# Tuning a nanobody against a Bacillota transposase

The target was an IS204/IS1001/IS1096/IS1165 DDE domain-containing transposase from Bacillota, or possibly one domain of it.

Target sequence: MSNTFKAVRNRFFKTAIHIVDRYHFIRQVSWALENVRKRIQKYISSKLRKYFKRIRSLLTKPASKLTSEQAKEVSLMLDLNKDLKLAYRLKELFYQHILIQPNRVRASKSLREWIRRAEESNLKEFKTCITAFNNWFDEICNSFDYSWSNGPIEGTYTKIKTLKRNCFGMKNFNLFRKRIMFACK

Starting nanobody (VHH): QVQLVESGGGLVQAGGSLRLSCAASGRTFSDYAMGWFRQAPGKEREFVAAIGAYGGVTYYADSVKGRFTISRDNAKNTVYLQMNSLKPEDTAVYYCAAKRRYGGYYNAAKYYVYWGQGTQVTVSS

Structure prediction before any mutation:
Amino acid sequence: MSNTFKAVRNRFFKTAIHIVDRYHFIRQVSWALENVRKRIQKYISSKLRKYFKRIRSLLTKPASKLTSEQAKEVSLMLDLNKDLKLAYRLKELFYQHILIQPNRVRASKSLREWIRRAEESNLKEFKTCITAFNNWFDEICNSFDYSWSNGPIEGTYTKIKTLKRNCFGMKNFNLFRKRIMFACK
Amino acid sequence: QVQLVESGGGLVQAGGSLRLSCAASGRTFSDYAMGWFRQAPGKEREFVAAIGAYGGVTYYADSVKGRFTISRDNAKNTVYLQMNSLKPEDTAVYYCAAKRRYGGYYNAAKYYVYWGQGTQVTVSS
Repeated sequence: MSNTFKAVRNRFFKTAIHIVDRYHFIRQVSWALENVRKRIQKYISSKLRKYFKRIRSLLTKPASKLTSEQAKEVSLMLDLNKDLKLAYRLKELFYQHILIQPNRVRASKSLREWIRRAEESNLKEFKTCITAFNNWFDEICNSFDYSWSNGPIEGTYTKIKTLKRNCFGMKNFNLFRKRIMFACK
Repeated sequence: QVQLVESGGGLVQAGGSLRLSCAASGRTFSDYAMGWFRQAPGKEREFVAAIGAYGGVTYYADSVKGRFTISRDNAKNTVYLQMNSLKPEDTAVYYCAAKRRYGGYYNAAKYYVYWGQGTQVTVSS
């Protein structure tokens, strides 16, 4: 195997690890919001409960990707409960303030502020997210120093999605990450 | 730069309660997550409880869950450990400690940068 081929392969796997780390932590914020929605759903009428189920995917989308009609549906649901609205705001702050940051230093500042707001919200569903972001703070922030062209990364995305389907929950994240790390050998 | 002083220890019968306090002086208390650790004679120091810098998350060792409650009052620069249903196994020196609020594990002593001198808790049978 040529040195040039090994260098390209190793850069690919480093990029894949950082994409996996970022994607994993995005999912934790979405899970926290879904858990708040499920808690609220328990205490509402059966008619409204069906509505909550049908639009749960709209809650996890970035607000910028909603159509005007979908945004109205989300707004109506958020007005039903202050905890759901607060959880949605935390999700949107993560998407709009952290995911768009250009580098580790800017991401660090934004993530610190986000963790503060999440903790002060007293939403218990965010405990797992806050714990993970604290424990993996440096790894999350470091992922923002990596960017990659669309070509080689598209194949990596497909492999990541396939591996993700075969893993469950938060306990499998370290195993999933290790599988990718072993592939870099 | 941060000094931590524990109080509220003492002798108590099994089944009783104690409330430990840890007063912090120096820099801003809200810059730190706070934890309680304990060390019994002949044993290694072990994690008891921790609380996030803003009070919104708490963590407990399995041996104390349901019996101990950690809280903090950032206006008074104080963290508390309410200990209920005390057992002889809870006998130890209890240490208050401060951890910077980002990076590292809340239950690992090596991430805590300031430590109090400890207060003795003795639970008689």

The site was a mostly helical surface running from target R112 to F137. The nanobody's CDR2 lay against target R116, E119, E120, K127, I130 and T131, while its CDR3 met R112, I115, N134, N135 and F137. All structures and binding effects were predicted by computer, not measured.

Each step made one or two replacements in the template, the best design up to that point, and was compared with it. Replacements always refer to the nanobody, and numbering is sequential along each chain, not by an antibody scheme.

## CDR2 around target E119

Step 1 made V57->L in CDR2, where the valine rested against target E119, K127 and I130. The replacement was predicted to be severely damaging. The variant could not be placed reliably on the target. Leucine is also hydrophobic but reaches farther and branches later, so the space probably suited the more compact valine.

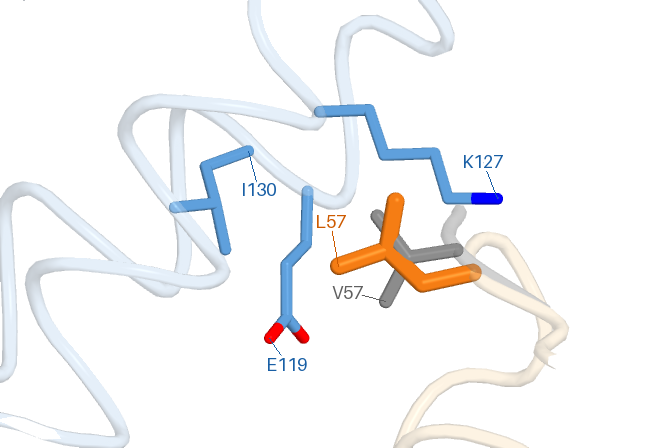
V57->L beside target E119, K127 and I130, with the old side chain in gray, the new one in orange and target residues in blue. In every panel, a dashed line is a polar contact in that particular model; some don't hold up in repeat predictions, and the text doesn't count them.

Step 2 tried G56->A, at a glycine whose backbone hydrogen-bonded to target E119. Heavy damage was predicted, and no dependable binding mode emerged. Glycine can adopt backbone angles that are costly for other residues, so even an added methyl group may have strained this turn.

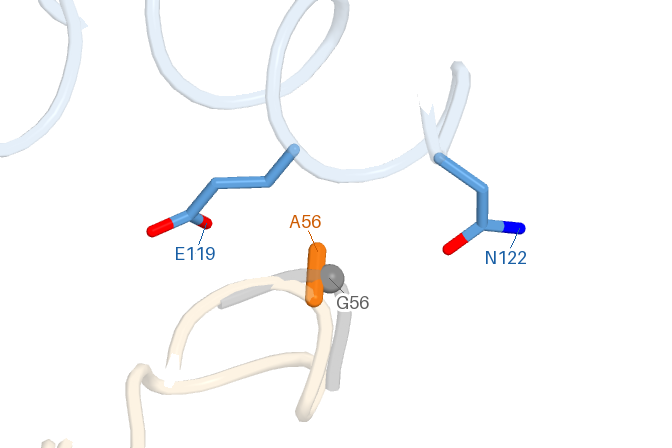
G56->A near target E119 and N122.

Step 3 combined Y54->E with G56->F. Both original residues bonded to target E119 through their backbones, and the Y54 ring also lay across R116, E119 and E120. The pair was predicted to be very damaging, leaving the complex uncertain. Glutamate could have been repelled by the target's two glutamates, and phenylalanine could have crowded the turn, but their effects could not be separated.

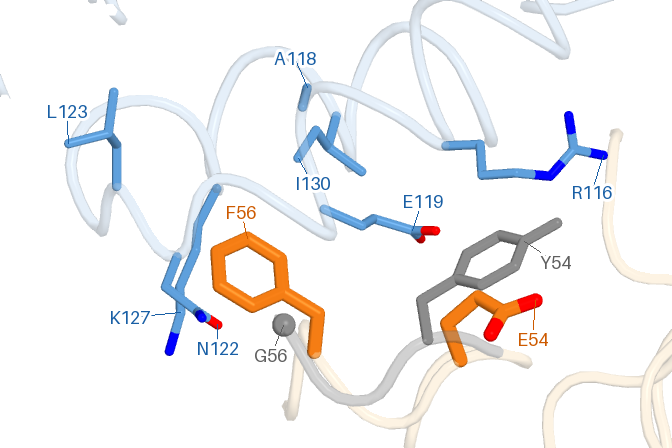
Y54->E and G56->F among target R116, E119, N122, K127 and I130.

## The CDR3 edge at target N135

Step 4 paired Y105->N with V113->D, both in CDR3. The tyrosine leaned on target N135, while the valine had no lasting contact with the target. Together they were predicted to be advantageous, and the variant became the template. N105 formed a hydrogen bond with target N135, and D113 stayed out of contact. A small amide plausibly matched the target's asparagine better than a large ring, although an indirect contribution from D113 remained possible.

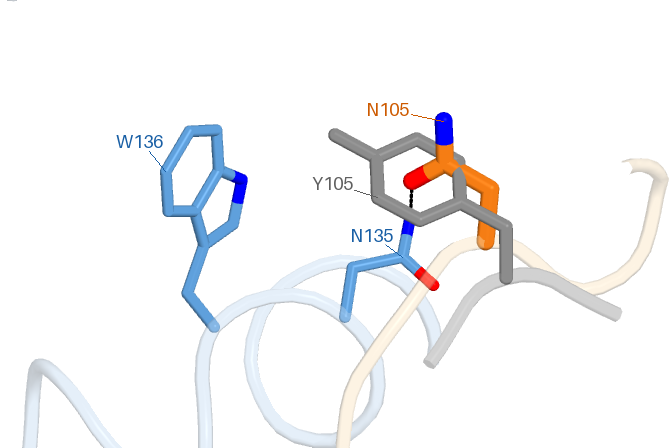
Y105->N beside target N135 and W136.

## The tyrosines of CDR2 and CDR3

Step 5 made Y54->I alone, replacing the ring that covered target R116, E119 and E120. This was predicted to be strongly damaging, and the nanobody had no well-defined position. Isoleucine is hydrophobic, but it lacks the flat face that probably let tyrosine spread over these long, charged side chains.

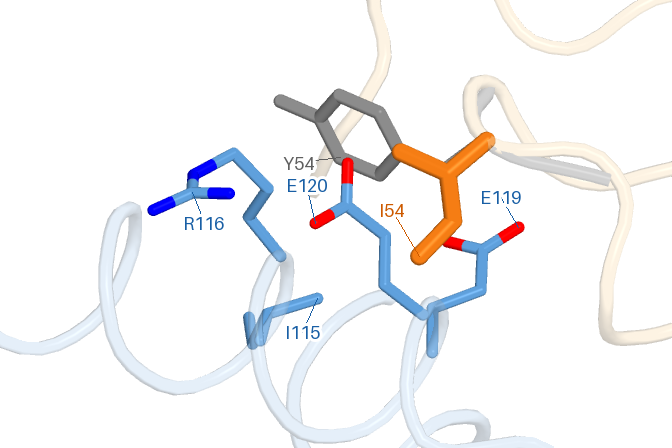
Y54->I laid onto the earlier design's pose, with target I115, R116, E119 and E120.

Step 6 brought together Y54->F, at that same ring, and R101->P, at a CDR3 residue with no persistent target contact. The combination was predicted to be damaging, though less so than isoleucine. F54 kept the contacts with target R116, E119 and E120 and the backbone bond to E119, while P101 only grazed N134. An aromatic ring therefore seemed able to preserve the fit. The cost could have come from the missing hydroxyl, from proline constraining CDR3, or from both.

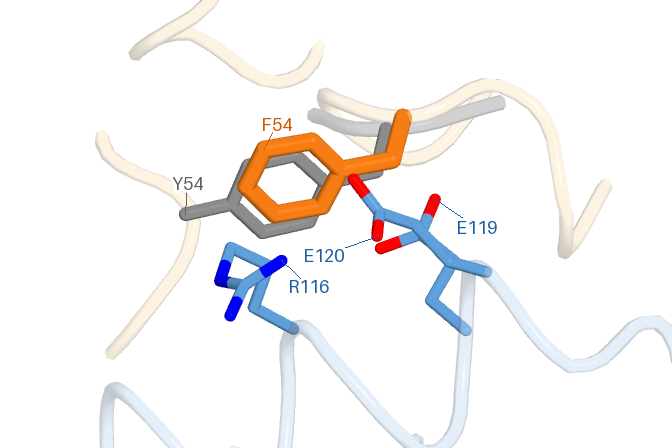
Y54->F against target R116, E119 and E120.

Step 7 introduced Y59->D and Y102->F. In CDR2, Y59 lay against target K127 and T131 and hydrogen-bonded to T131; in CDR3, Y102 sat against R112, I115 and F137. The prediction was severely damaging, with no trustworthy arrangement of the two proteins. Shortening Y59 to a charged stub was the more drastic chemical change, but the loss of the Y102 hydroxyl might also have mattered.

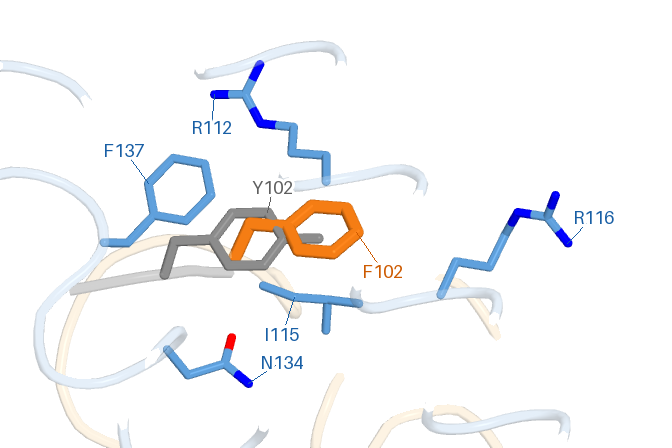
Y102->F among target R112, I115, R116, N134 and F137.

## CDR3 along target N134

Step 8 tested G103->R, where the glycine shared a hydrogen bond between backbones with target N134. It was predicted to be tolerated, with essentially no change, and the template was kept. R103 merely brushed N134, and the backbone bond was no longer seen. There appeared to be room for a long side chain here, though the contacts did not explain why losing the bond cost so little.

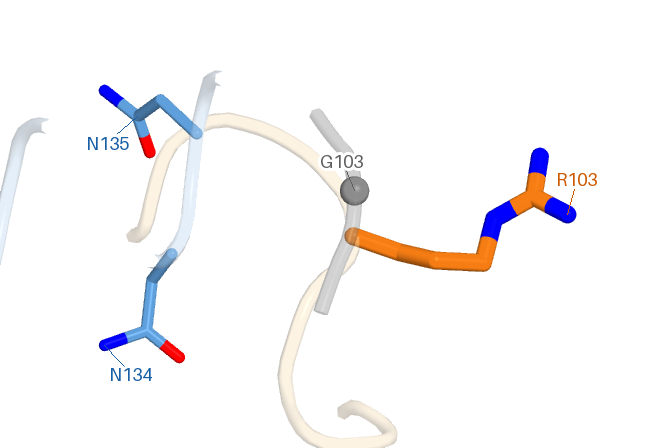
G103->R near target N134 and N135.

Step 9 made G104->S at the neighboring glycine, which had only fleeting contact with target N134 and N135. The serine was predicted to be damaging. It nevertheless gained a main-chain hydrogen bond to the backbone of N134, so the contacts alone did not account for the result. Giving up glycine's conformational freedom may have cost more than the bond returned.

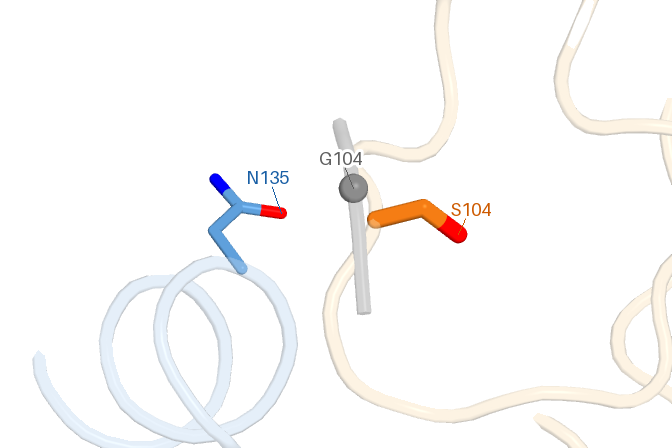
G104->S beside target N135.

## The CDR2 turn and its neighbors

Step 10 put G55->R at another glycine whose backbone bonded to target E119. The replacement was predicted to be highly damaging, and no credible complex was obtained. Arginine might seem a natural partner for target E119 and E120, but the turn's need for a small, flexible residue probably outweighed any charge attraction.

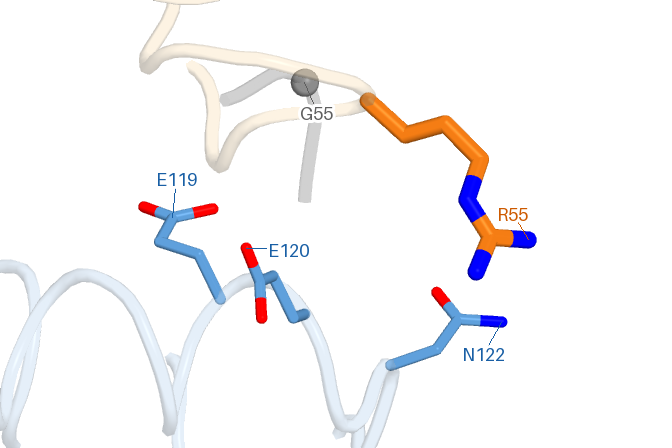
G55->R near target E119, E120 and N122.

Step 11 combined G52->A, at a CDR2 glycine in marginal contact with target E119, and R101->K, at the arginine that had no regular partner on the target. Although chemically modest, the pair was predicted to be very damaging. The binding mode became uncertain, and the sparse original contacts offered no explanation. Either residue may have helped to shape its loop.

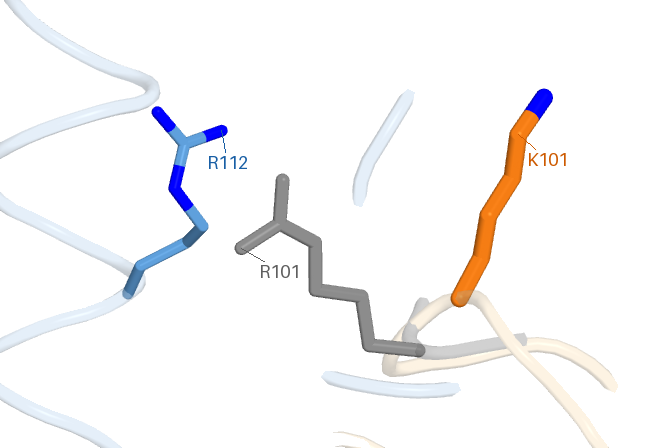
R101->K laid onto the earlier design's pose, near target R112.

Step 12 made V57->D and Y102->R. In this template, V57 touched target K127 and I130, and Y102 touched R112, I115 and F137. A large damaging effect was predicted, without a reliable placement. Both replacements put charge beside hydrophobic target residues, and the new arginine may also have been repelled by target R112, so either could have been responsible.

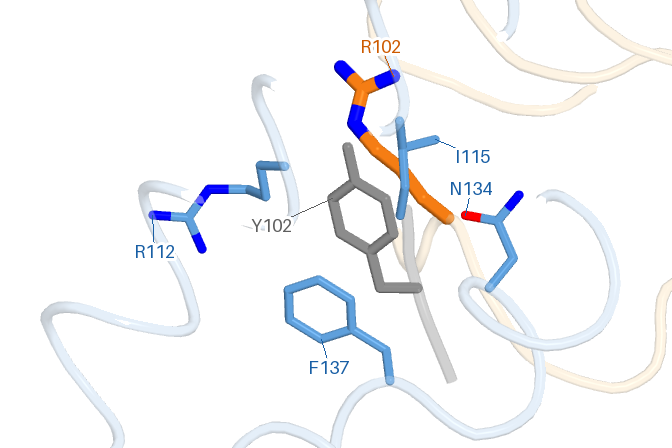
Y102->R laid onto the earlier design's pose, with target R112, I115, N134 and F137.

Step 13 added one carbon at each of two positions, through V57->I and G104->A. The valine contacted target K127 and I130, and the glycine skimmed N134 and N135. These replacements were predicted to be severely damaging, and the complex was poorly defined. That agreed with the tight tolerances suggested by L57 and S104, without showing which position mattered more.

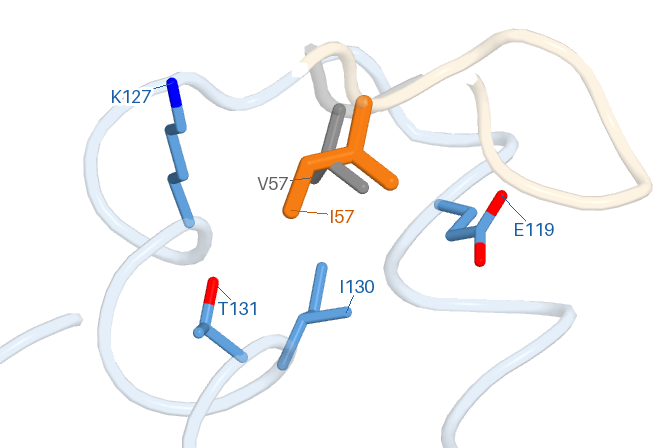
V57->I among target E119, K127, I130 and T131.

Step 14 tried G56->S at the glycine bonded through its backbone to target E119. Serine was predicted to be strongly damaging, and the nanobody found no convincing position. Since a small polar side chain fared as poorly as a small nonpolar one, the difficulty probably lay in having a side chain at all.

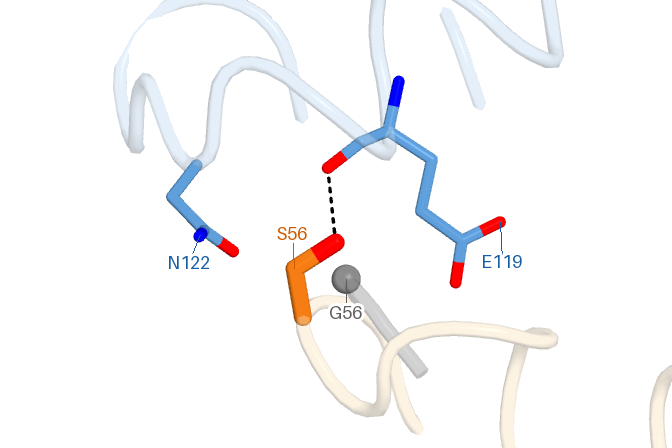
G56->S near target E119 and N122.

Step 15 revisited G56->A at that same E119 contact, now in the template carrying N105 and D113. Again the prediction was heavily damaging, but this time a shifted complex could be examined. A56 touched target E119 and made backbone hydrogen bonds to E119 and K127. Nanobody Y54 gained a hydrogen bond to target R116, and Y59 gained one to N134.

In exchange, the backbone bonds from nanobody G55 to target E119 and from T58 to K127 disappeared, as did the packing of Y59 against K127. Nanobody K99 also came close to the like-charged target R112. The methyl group appeared to displace the whole binder, and the new bonds did not make up for it.

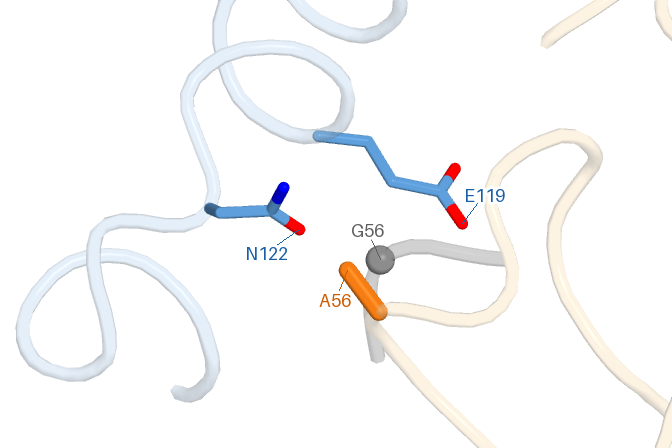
G56->A beside target E119 and N122.

## Target T131 and the periphery

Step 16 made Y59->E alone, removing the tyrosine that rested on target K127 and T131 and hydrogen-bonded to T131. It was predicted to be very damaging, with no dependable model of the complex. Glutamate could in principle pair with K127, but, like aspartate earlier, it probably could not replace the ring's broad surface and well-placed hydroxyl.

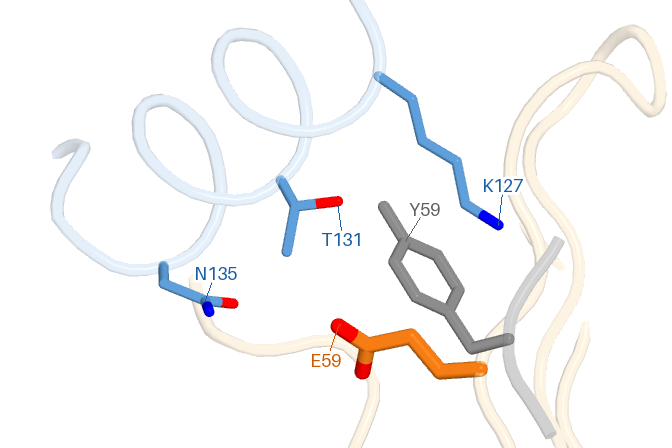
Y59->E near target K127, T131 and N135.

Step 17 made Y32->R in CDR1, where the tyrosine had no sustained contact with the target. The replacement was predicted to be advantageous and was carried into the template. R32 had no sustained contact either, so direct interactions did not explain the gain. An effect on the neighboring loops or on overall charge was possible.

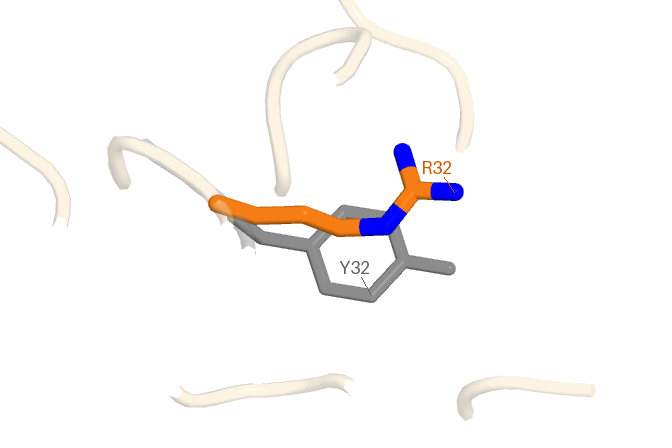
Y32->R, with no target residue close enough to be drawn.

## The contacts at target R116 and N135

Step 18 joined Y54->L with N105->L. In this template, Y54 lay on target R116 and E119 with a backbone bond to E119, and N105 hydrogen-bonded to N135. The two leucines were predicted to be severely damaging, and the variant could not be positioned with confidence. One removed an aromatic face and the other a polar partner, so both may have contributed.

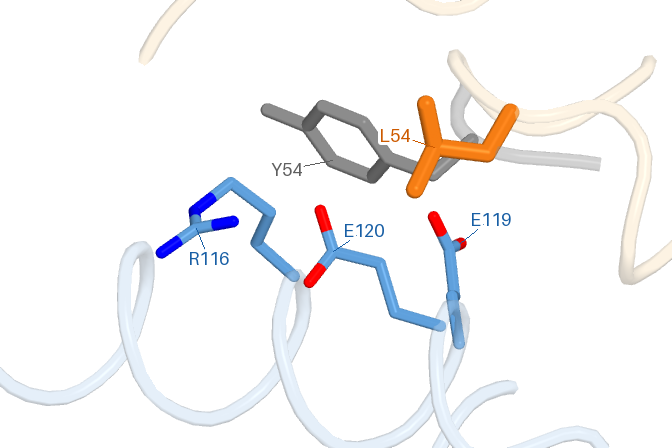
Y54->L beside target R116, E119 and E120.

## The complete interface

The best design was the template from step 17, carrying Y32->R, Y105->N and V113->D. It was predicted to be far better than the starting nanobody, with moderate confidence in the modelled interface.

Final nanobody: QVQLVESGGGLVQAGGSLRLSCAASGRTFSDRAMGWFRQAPGKEREFVAAIGAYGGVTYYADSVKGRFTISRDNAKNTVYLQMNSLKPEDTAVYYCAAKRRYGGNYNAAKYYDYWGQGTQVTVSS

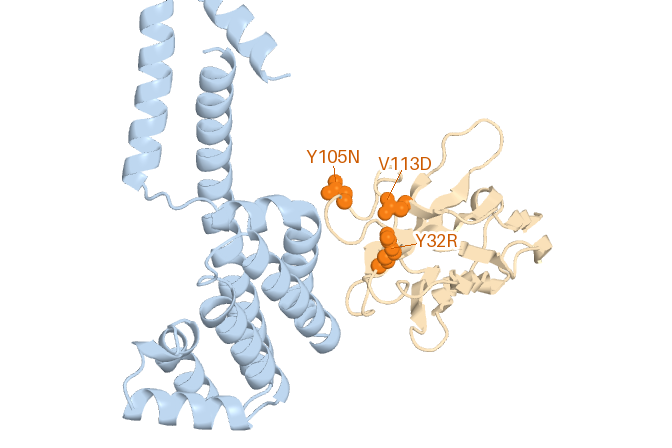
The whole final complex, with the target in pale blue, the nanobody in pale orange and the side chains that differ from the start as orange spheres.

The predictions favored leaving CDR2 intact. The backbone of nanobody A53 through G56 hydrogen-bonded to target E119, and that of T58 to K127. This arrangement appeared to need glycine at 55 and 56, an aromatic ring at 54 over target R116 and E119, a compact valine at 57 against K127 and I130, and tyrosine at 59 for K127 and T131.

In CDR3, the favored design kept Y102 against target R112, I115 and F137, although that tyrosine was never replaced alone. Nanobody G103 and G104 bonded to the backbones of target N134 and N135, and Y106 rested on N134. Position 103 accepted arginine, whereas 104 preferred glycine. At 105, a small polar partner for target N135 was favored, at least together with D113.

The predictions argued against adding side chains to the CDR2 turn, enlarging V57, or trading the CDR2 rings for aliphatic or acidic residues, even beside an opposite charge. They favored preserving this close fit and seeking gains at its polar CDR3 edge and at outlying positions such as 32.